# Fitting a minibinder to the arsenate reductase ArsC

How do you cover a greasy surface that has charges around its rim? That was the problem posed by this site on ArsC, an arsenate reductase from a Betaproteobacteria bacterium. Aromatic and aliphatic side chains lay beside arginines and the edge of a β-strand, so a partner had to bury hydrocarbon while leaving polar groups satisfied.

The target sequence: MNVLFVCEDNCALSLMAESILATLGNGRFRAYSAGCAPASAARRHVVEFLARHHMHTTGLHPKSLERARREAPPMDFIITLADAAADENFADWPGAPFVAHWNVHEEDDDPASEATQREIFWTLWRRIKIFASLPQGTLNRRALERRAVTLEASYL

The starting 64-residue minibinder: QSRSVRVDRPGKTPDEEEAEAILLFLAAELQGEIPKGKTIEIDLSEVAGKSVEELIEYLKKKIQ

The two are predicted to dock like this:
């Protein structure tokens, strides 16, 4: 499955999400990211934090939505991590991806602060761990329920 | 016109985070029933701690 994470500048939040899914996806997922207004470089503290937590960091770089649309394979999912990204039109994106809008921080939090970005990392890690562990394709209620129980136990 | 799902806030508890992740997959499996251009709005307080069957019924009601 191919998953595109989108935020505004593609230098922190969407790179964290790409890194986490690339690490936890166990070969079932291919992770990508893009920004609606990409920065020039990944934030250094973000790349260092990901590496410290044993997440993949090779090749993490900001890129535009236009470049991602042109260069990446067809997508199965697009997941937006910021309001600016949620306002983008993903109609006719290659692969006809399902679009989800994730809220990853409280409204009062500053998403640019390093402390908030560390908290967002753990929010993303927990969600992506669950997402990557669920069965693909046809619904299997027993498989979903078994995974839900496993995920709950791992929180402890 | 894409079909999408939106969650009203970040999940704060394990039950909320679990429901959010399960609902994403269930919504993707049911996307053929979602009208083009429609966004399904999810209230996390309504879904936390529900079974998979209850979450499927919740989504079907939201789609209709």
């Amino acid at each position: 499955m191919n998953v595109l994470f989108v935020c505004e500048d593609n230098c922190a939040l969407s790179l964290m999400a790409e890194s986490i899914l690339a690490t936890l996806g166990n070969g079932r997922f291919r992770a990508y990211s893009a920004g609606c207004a990409p920065a020039s470089a990944a934030r250094r503290h973000v790349v260092e934090f990901l590496a410290r937590h044993h997440m993949h960091t090779t090749g993490l770089h900001p890129k535009s939505l236009e470049r991602a649309r042109r260069e990446a394979p067809p997508m199965d999912f697009i997941i937006t991590l910021a309001d600016a990204a949620a306002d983008e039109n993903f109609a006719d994106w290659p692969g006809a991806p399902f679009v989800a809008h994730w809220n990853v921080h409280e409204e009062d939090d500053d998403p640019a602060s390093e402390a908030t970005q560390r908290e967002i990392f753990w929010t993303l890690w927990r969600r992506i761990k669950i997402f990557a562990s669920l069965p693909q394709g046809t619904l299997n209620r027993r498989a979903l329920e078994r995974r839900a129980v496993t995920l709950e136990a791992s929180y402890l | 016109q894409s079909r999408s799902v939106r969650v009203d806030r970040p999940g704060k508890t394990p039950d909320e985070e679990e429901a959010e992740a399960i609902l994403l997959f269930l919504a993707a499996e049911l996307q053929g029933e979602i009208p083009k251009g429609k966004t399904i709005e999810i209230d996390l307080s309504e879904v936390a701690g529900k079974s998979v069957e209850e979450l499927i019924e919740y989504l079907k009601k939201k789609i209709q």

The binder's first strand paired with the target's strand at V99 and H101, while its first helix lay across target F77, F98, I130 and F131. Nothing was measured in a lab: all structures and outcomes were computed. A script made each design by editing the current lead, the best binder up to that point.

## The binder's helices and the loop before them

We began with E18L and I56G. Binder E18 had rested against target A148, and I56 against target L139. The design ranked worse than the start, and the model could not place it confidently. Glycine may have cost both a hydrophobic contact and helix stability.

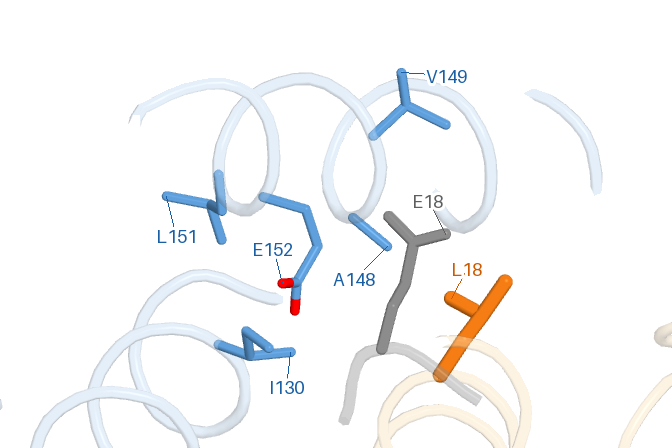
E18L near target I130 and A148, with the old side chain gray, the new one orange and target residues blue. In every panel, a dashed line is a polar contact in that particular model; a bond that most other predictions lack is treated as absent in the text.

Next came P10H and K12R. The proline had lain against target N103, V104 and H105, and the lysine had formed a salt bridge with target E106. Together the edits were predicted to be harmful, leaving no reliable pose. Arginine keeps the charge, so lost proline rigidity was one plausible cause.

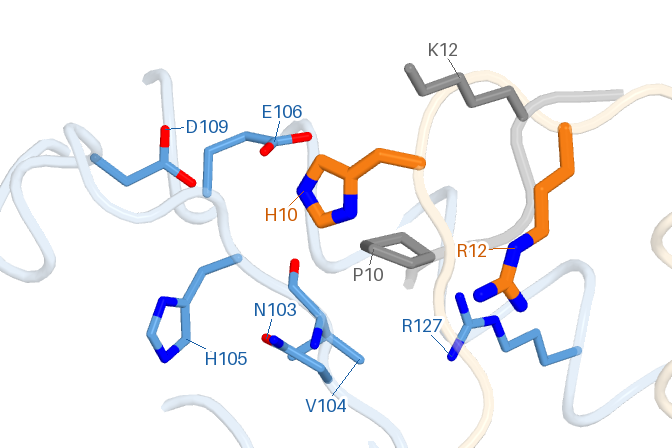
P10H and K12R beside target N103, V104, H105 and E106.

Q1Y, F25I and A27V changed residues that had grazed target A91, contacted target F131 and L134, and sat against target F98, respectively. This design ranked worse, with its placement uncertain. Isoleucine and valine both branch at the β-carbon, which may have suited the helix poorly.

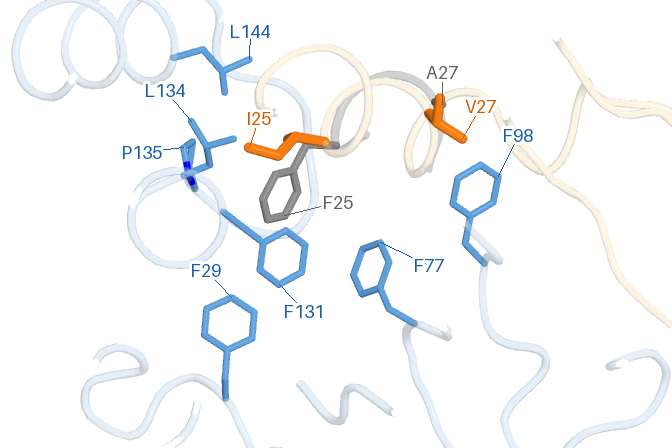
F25I and A27V, laid onto the earlier pose, near target F98, F131 and L134.

Q1G and E17L followed. Binder Q1 had only brushed target A91, whereas E17 had leaned on target R126 and formed a salt bridge with it. The design ranked far better and became the current lead. G1 made no lasting contact, L17 lay against target R126 and R127, and binder P10 reached target T123. An arginine has a hydrocarbon stem beneath its charge, and covering those stems may have outweighed an exposed salt bridge, although the two edits were not tested apart.

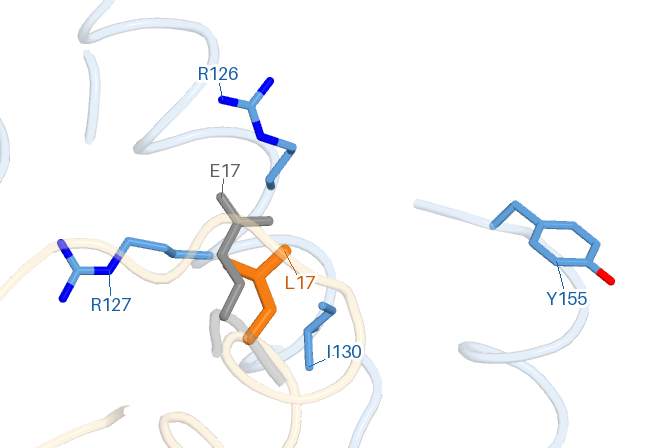
E17L beside target R126, R127 and I130.

## The target's aromatic patch

Binder P10 now touched target N103, V104 and T123, and A28 sat against target F77 and F98. Combining P10S with A28I was predicted to be very harmful. No dependable pose emerged; a looser loop or crowding against the rings could have been responsible.

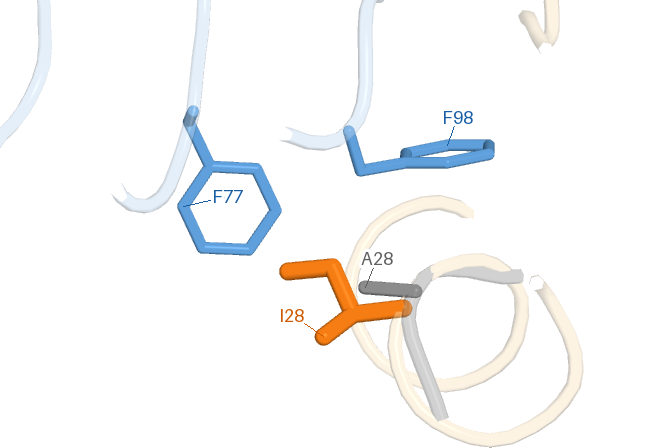
A28I, laid onto the earlier pose, beside target F77 and F98.

L24Y and A28V both changed residues facing target F77 and F98, with L24 also touching target F131. The design ranked far worse and could not be docked with confidence. Both side chains grew, and tyrosine brought a hydroxyl to a nonpolar patch, so the fit probably suffered.

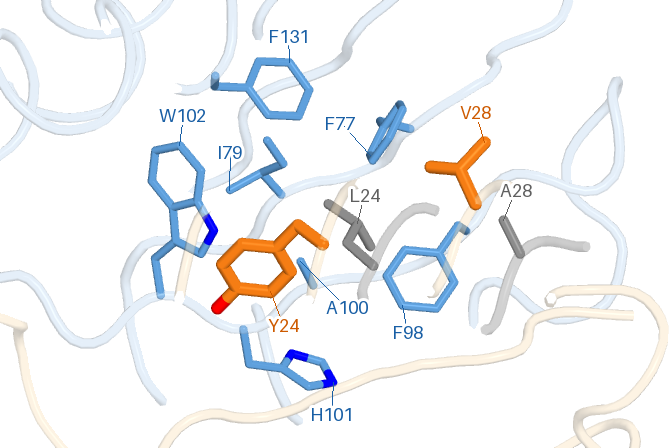
L24Y and A28V among target F77, F98, W102 and F131.

Then came V7Y and A21D. The backbone of V7 had hydrogen-bonded to that of target H101, and A21 had touched target I130. This pair ranked far worse, without a trustworthy pose. Burying a carboxylate beside isoleucine would be costly, though the bulky tyrosine may have contributed.

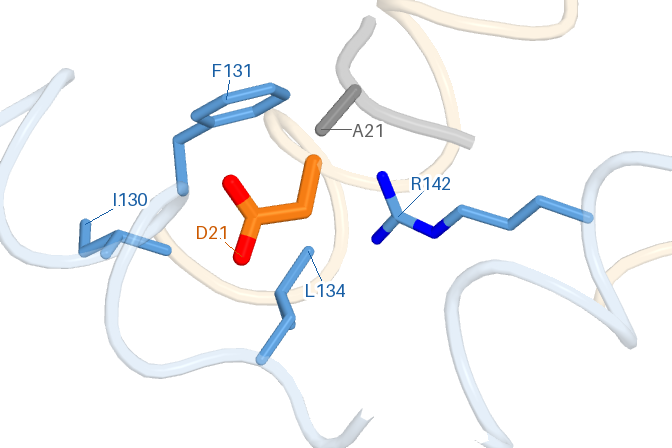
A21D near target I130, F131 and L134.

## The target's loop and strand edge

S2N and G32P changed a serine that had skimmed target F90, A91 and V99, and a glycine with no persistent target contact. The design ranked better, and both edits entered the current lead. N2 hydrogen-bonded to the backbone of target E88, F90 and A91, P32 just reached target R147, and binder F25 picked up target L139. An amide can both donate and accept hydrogen bonds, which likely suited that loop, but proline's share remained unknown.

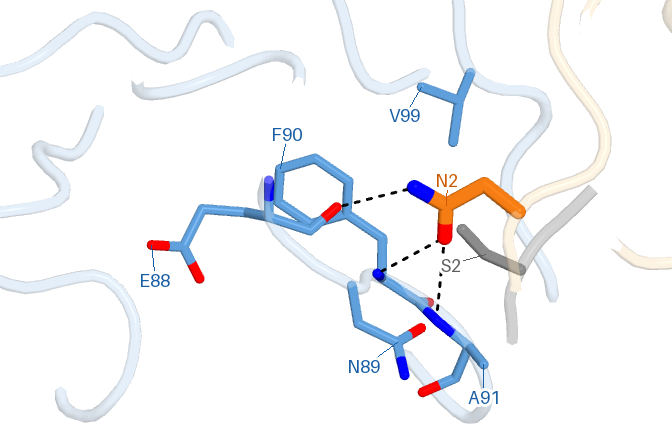
S2N beside target E88, N89, F90 and A91.

Binder R6 had rested on target H101, D8 had grazed target N103, and V52 had touched target R142. R6N, D8F and V52D together were predicted to be very harmful. N6 kept its contact and F8 made a backbone hydrogen bond to target N103, but D52 lost touch with the target. Binder S4 also lost its hydrogen bond to target H101, suggesting a disturbed strand.

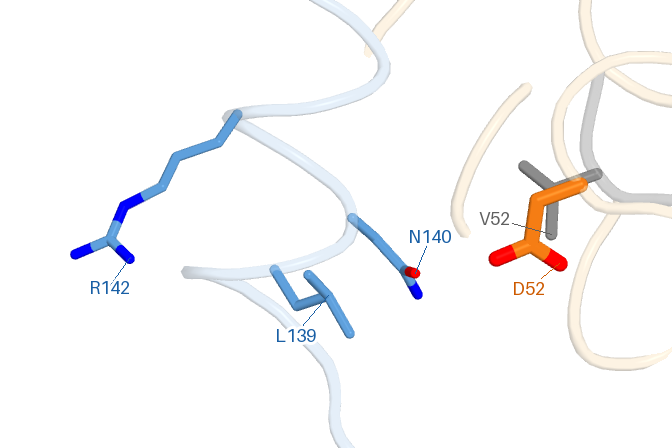
V52D near target L139, N140 and R142.

## Along the binder's first helix

L17I and L26E altered the leucine on target R126 and R127 and another that had scarcely met target A143. The design ranked far worse. I17 kept both arginines and added target I130, while E26 held no contact. Farther away, binder N2 lost its hydrogen bond to target E88, and V7 its bond to target H101. The local contacts did not explain the size of the drop.

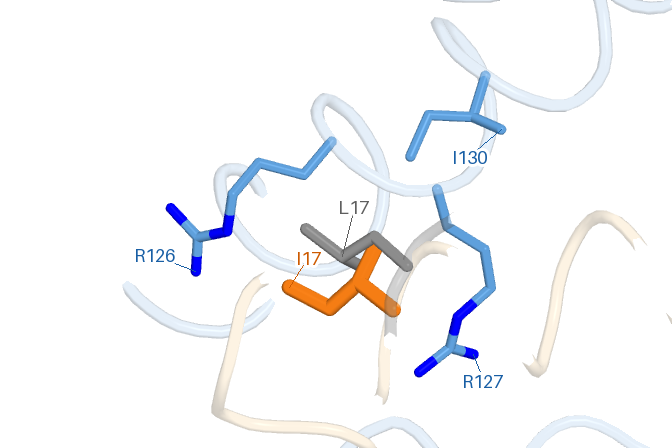
L17I beside target R126, R127 and I130.

E29M and L30A came next. Binder E29 had touched target A143 and shared a hydrogen bond, involving backbone, with target R147, which L30 had only brushed. The pair was predicted to be very harmful, and its position on the target was unresolved. Losing an acid near that arginine may have mattered.

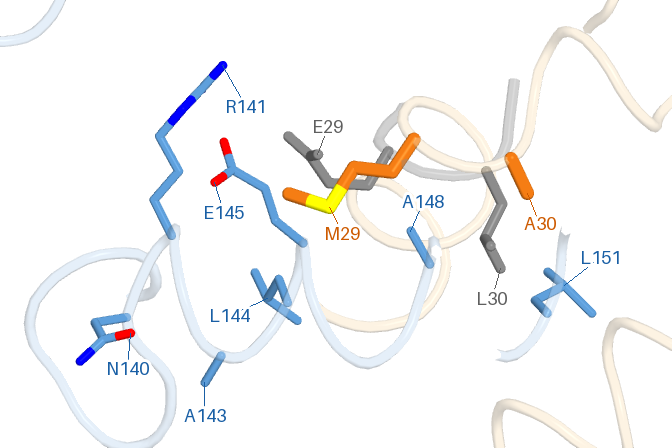
E29M and L30A near target A143 and L144.

## Around target F98 and H101

In the design with S4Y, I34F and K60H, the old serine had hydrogen-bonded to target H101, the isoleucine had touched target F98, and the lysine had made no stable contact. It ranked far worse. Y4 bonded instead to the backbone of target E88, F34 stayed on target F98, and H60 grazed target R147 and T150. Binder N2 lost its own bond to target E88, so tyrosine may have displaced a useful neighbor.

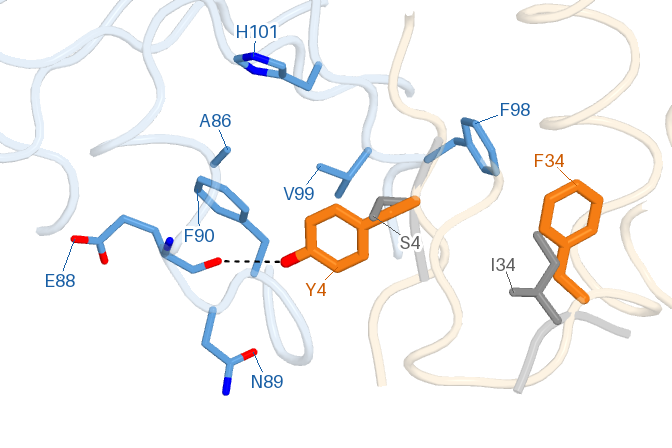
S4Y and I34F near target E88, F98, V99 and H101.

P10M, A28K and Q31K changed the proline by target N103, V104 and T123, and a pair of residues on target F98. This design also ranked far worse. Yet M10 reached target H105 and E106, K28 formed a salt bridge with target D76, and K31 bonded to the backbone of target A96 and P97. Binder L24 lost target F77, and S4 its bond to target H101. The added contacts apparently did not repay the disturbed fit.

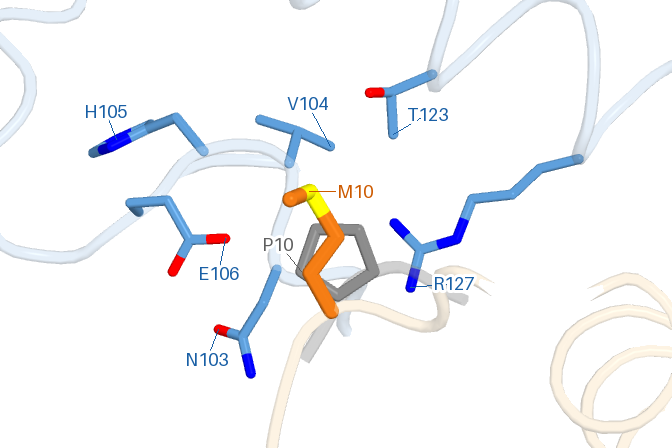
P10M beside target N103, V104, H105, E106 and T123.

Binder S4 had lain on target V99 and H101, E18 had glanced off target I130, and A27 had met target F98. Making S4D, E18A and A27D was predicted to be very harmful and gave no credible pose. Either aspartate may have been expensive to strip of water.

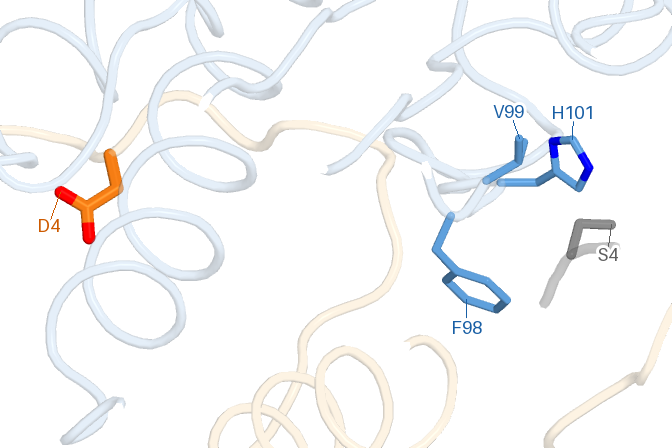
S4D, laid onto the earlier pose, beside target F98, V99 and H101.

V5I, V7I and A27G followed. Both valines had paired with the target strand through their backbones, and V5 and A27 had touched target F98. The combination was predicted to be helpful and became the current lead. The pairing survived, I7 gained target W102, and G27 drew back from target F98. Binder L24 traded target F77 and F98 for W102. Isoleucine suits strands and adds hydrophobic reach, while glycine may have let the helix settle; no edit could be credited alone.

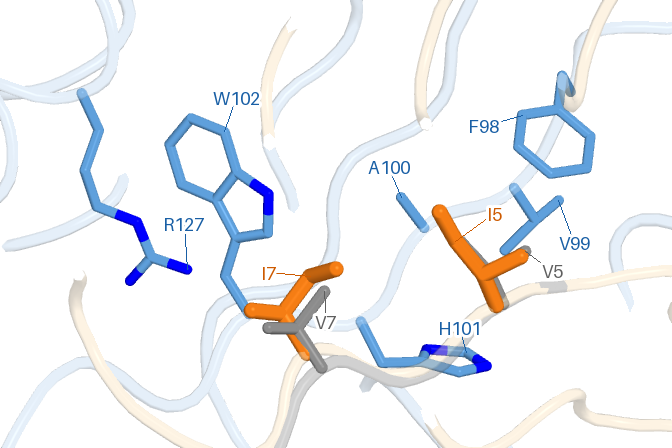
V5I and V7I along target F98, A100, H101 and W102.

## The interface from loop to helix

L17E and G27F changed the leucine covering target R126, R127 and I130 and the glycine just short of target F98. The design ranked far worse, with no convincing placement. This fitted a preference for leucine at position 17, although the new ring could equally have crowded the interface.

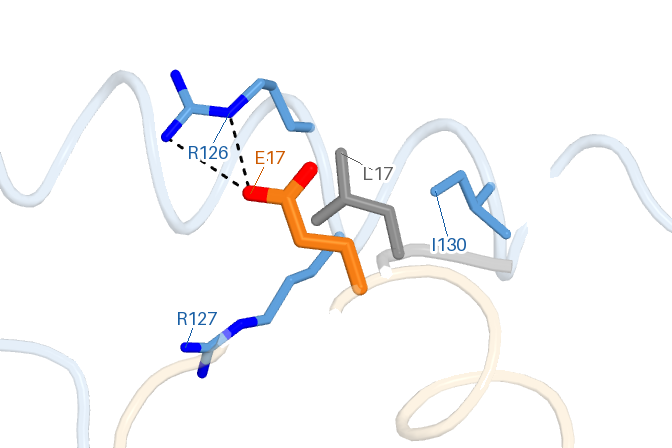
L17E beside target R126, R127 and I130.

N2S, P10S and A28I altered the asparagine bonded to the target's E88–A91 loop, the proline by target V104, and the alanine on target F77 and F98. They were predicted to be very harmful, and the pose was again uncertain. P10S and A28I had already fared badly together, so this said little about N2.

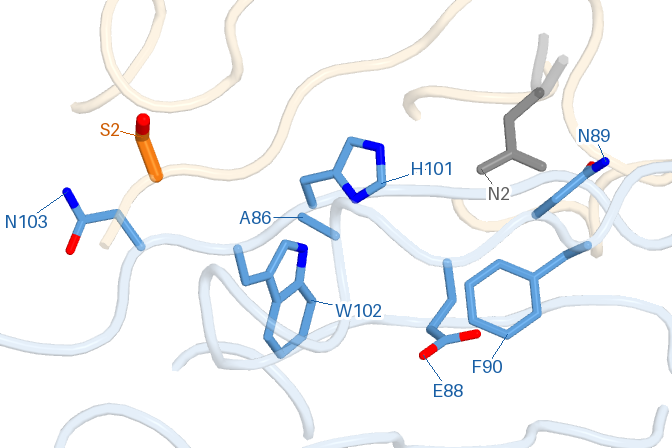
N2S, laid onto the earlier pose, near target E88, N89 and F90.

With G27Y and T39Q, the old residues had made only faint contact with target F98 and H101, respectively. The design ranked far worse. Y27 lay against target F77 and F98 and bonded to the backbone of target A96, while Q39 made no regular contact. The binder shifted, N2 losing target F90 and A91, and S4 losing target V99. Making room for the ring probably pulled the strand out of place.

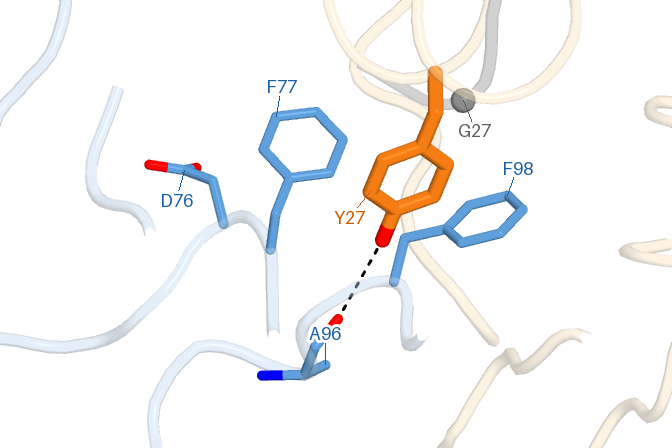
G27Y near target F77, A96 and F98, with the old binder laid onto the new pose.

P10N, E29L and L59F changed the proline on target N103, V104 and T123, a glutamate loosely near target N140, L144 and R147, and a leucine with no sustained target contact. The set was predicted to be very harmful. N10 and L29 only skimmed the target, and F59 did not engage it. The binder moved, I7 lost target W102, and Q31 lost target F98. A less rigid loop may have allowed the slip.

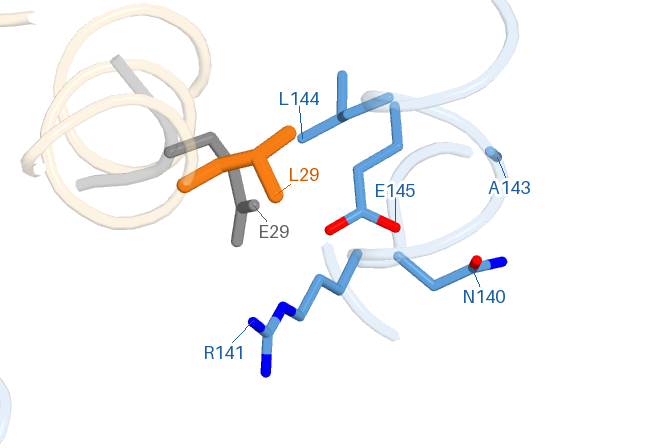
E29L near target N140, A143 and L144.

## The whole interface

The best design carried Q1G, S2N, V5I, V7I, E17L, A27G and G32P. It ranked far better than the start, with a confidently predicted interface.

Its sequence: GNRSIRIDRPGKTPDELEAEAILLFLGAELQPEIPKGKTIEIDLSEVAGKSVEELIEYLKKKIQ

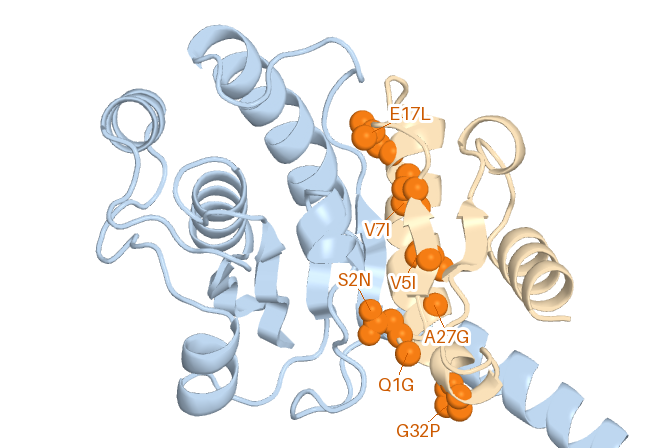
The final complex, with the target pale blue, the binder pale orange and side chains that differ from the start as orange spheres.

What did this target want? Because edits always came in groups, the preferences at single positions remained inferences. The predictions favored a binder strand paired with target V99 and H101, with isoleucines at positions 5 and 7 reaching target F98, A100 and W102. Around those, they favored N2 bonding to the target's loop backbone, a small S4 bonding to target H101, and proline at position 10, which was never replaced in a design that improved.

On the binder's helix, the predictions favored leucine at 17 over the target's arginine stems, with E20 retained as a salt-bridge partner for target R127. Hydrophobic L24 and F25 covered the aromatic patch, flanked by small residues: alanine at 21 and 28, and glycine at 27. The predictions argued against bulk or charge at those small positions, and against gaining a local contact at the expense of the strand and loop hydrogen bonds.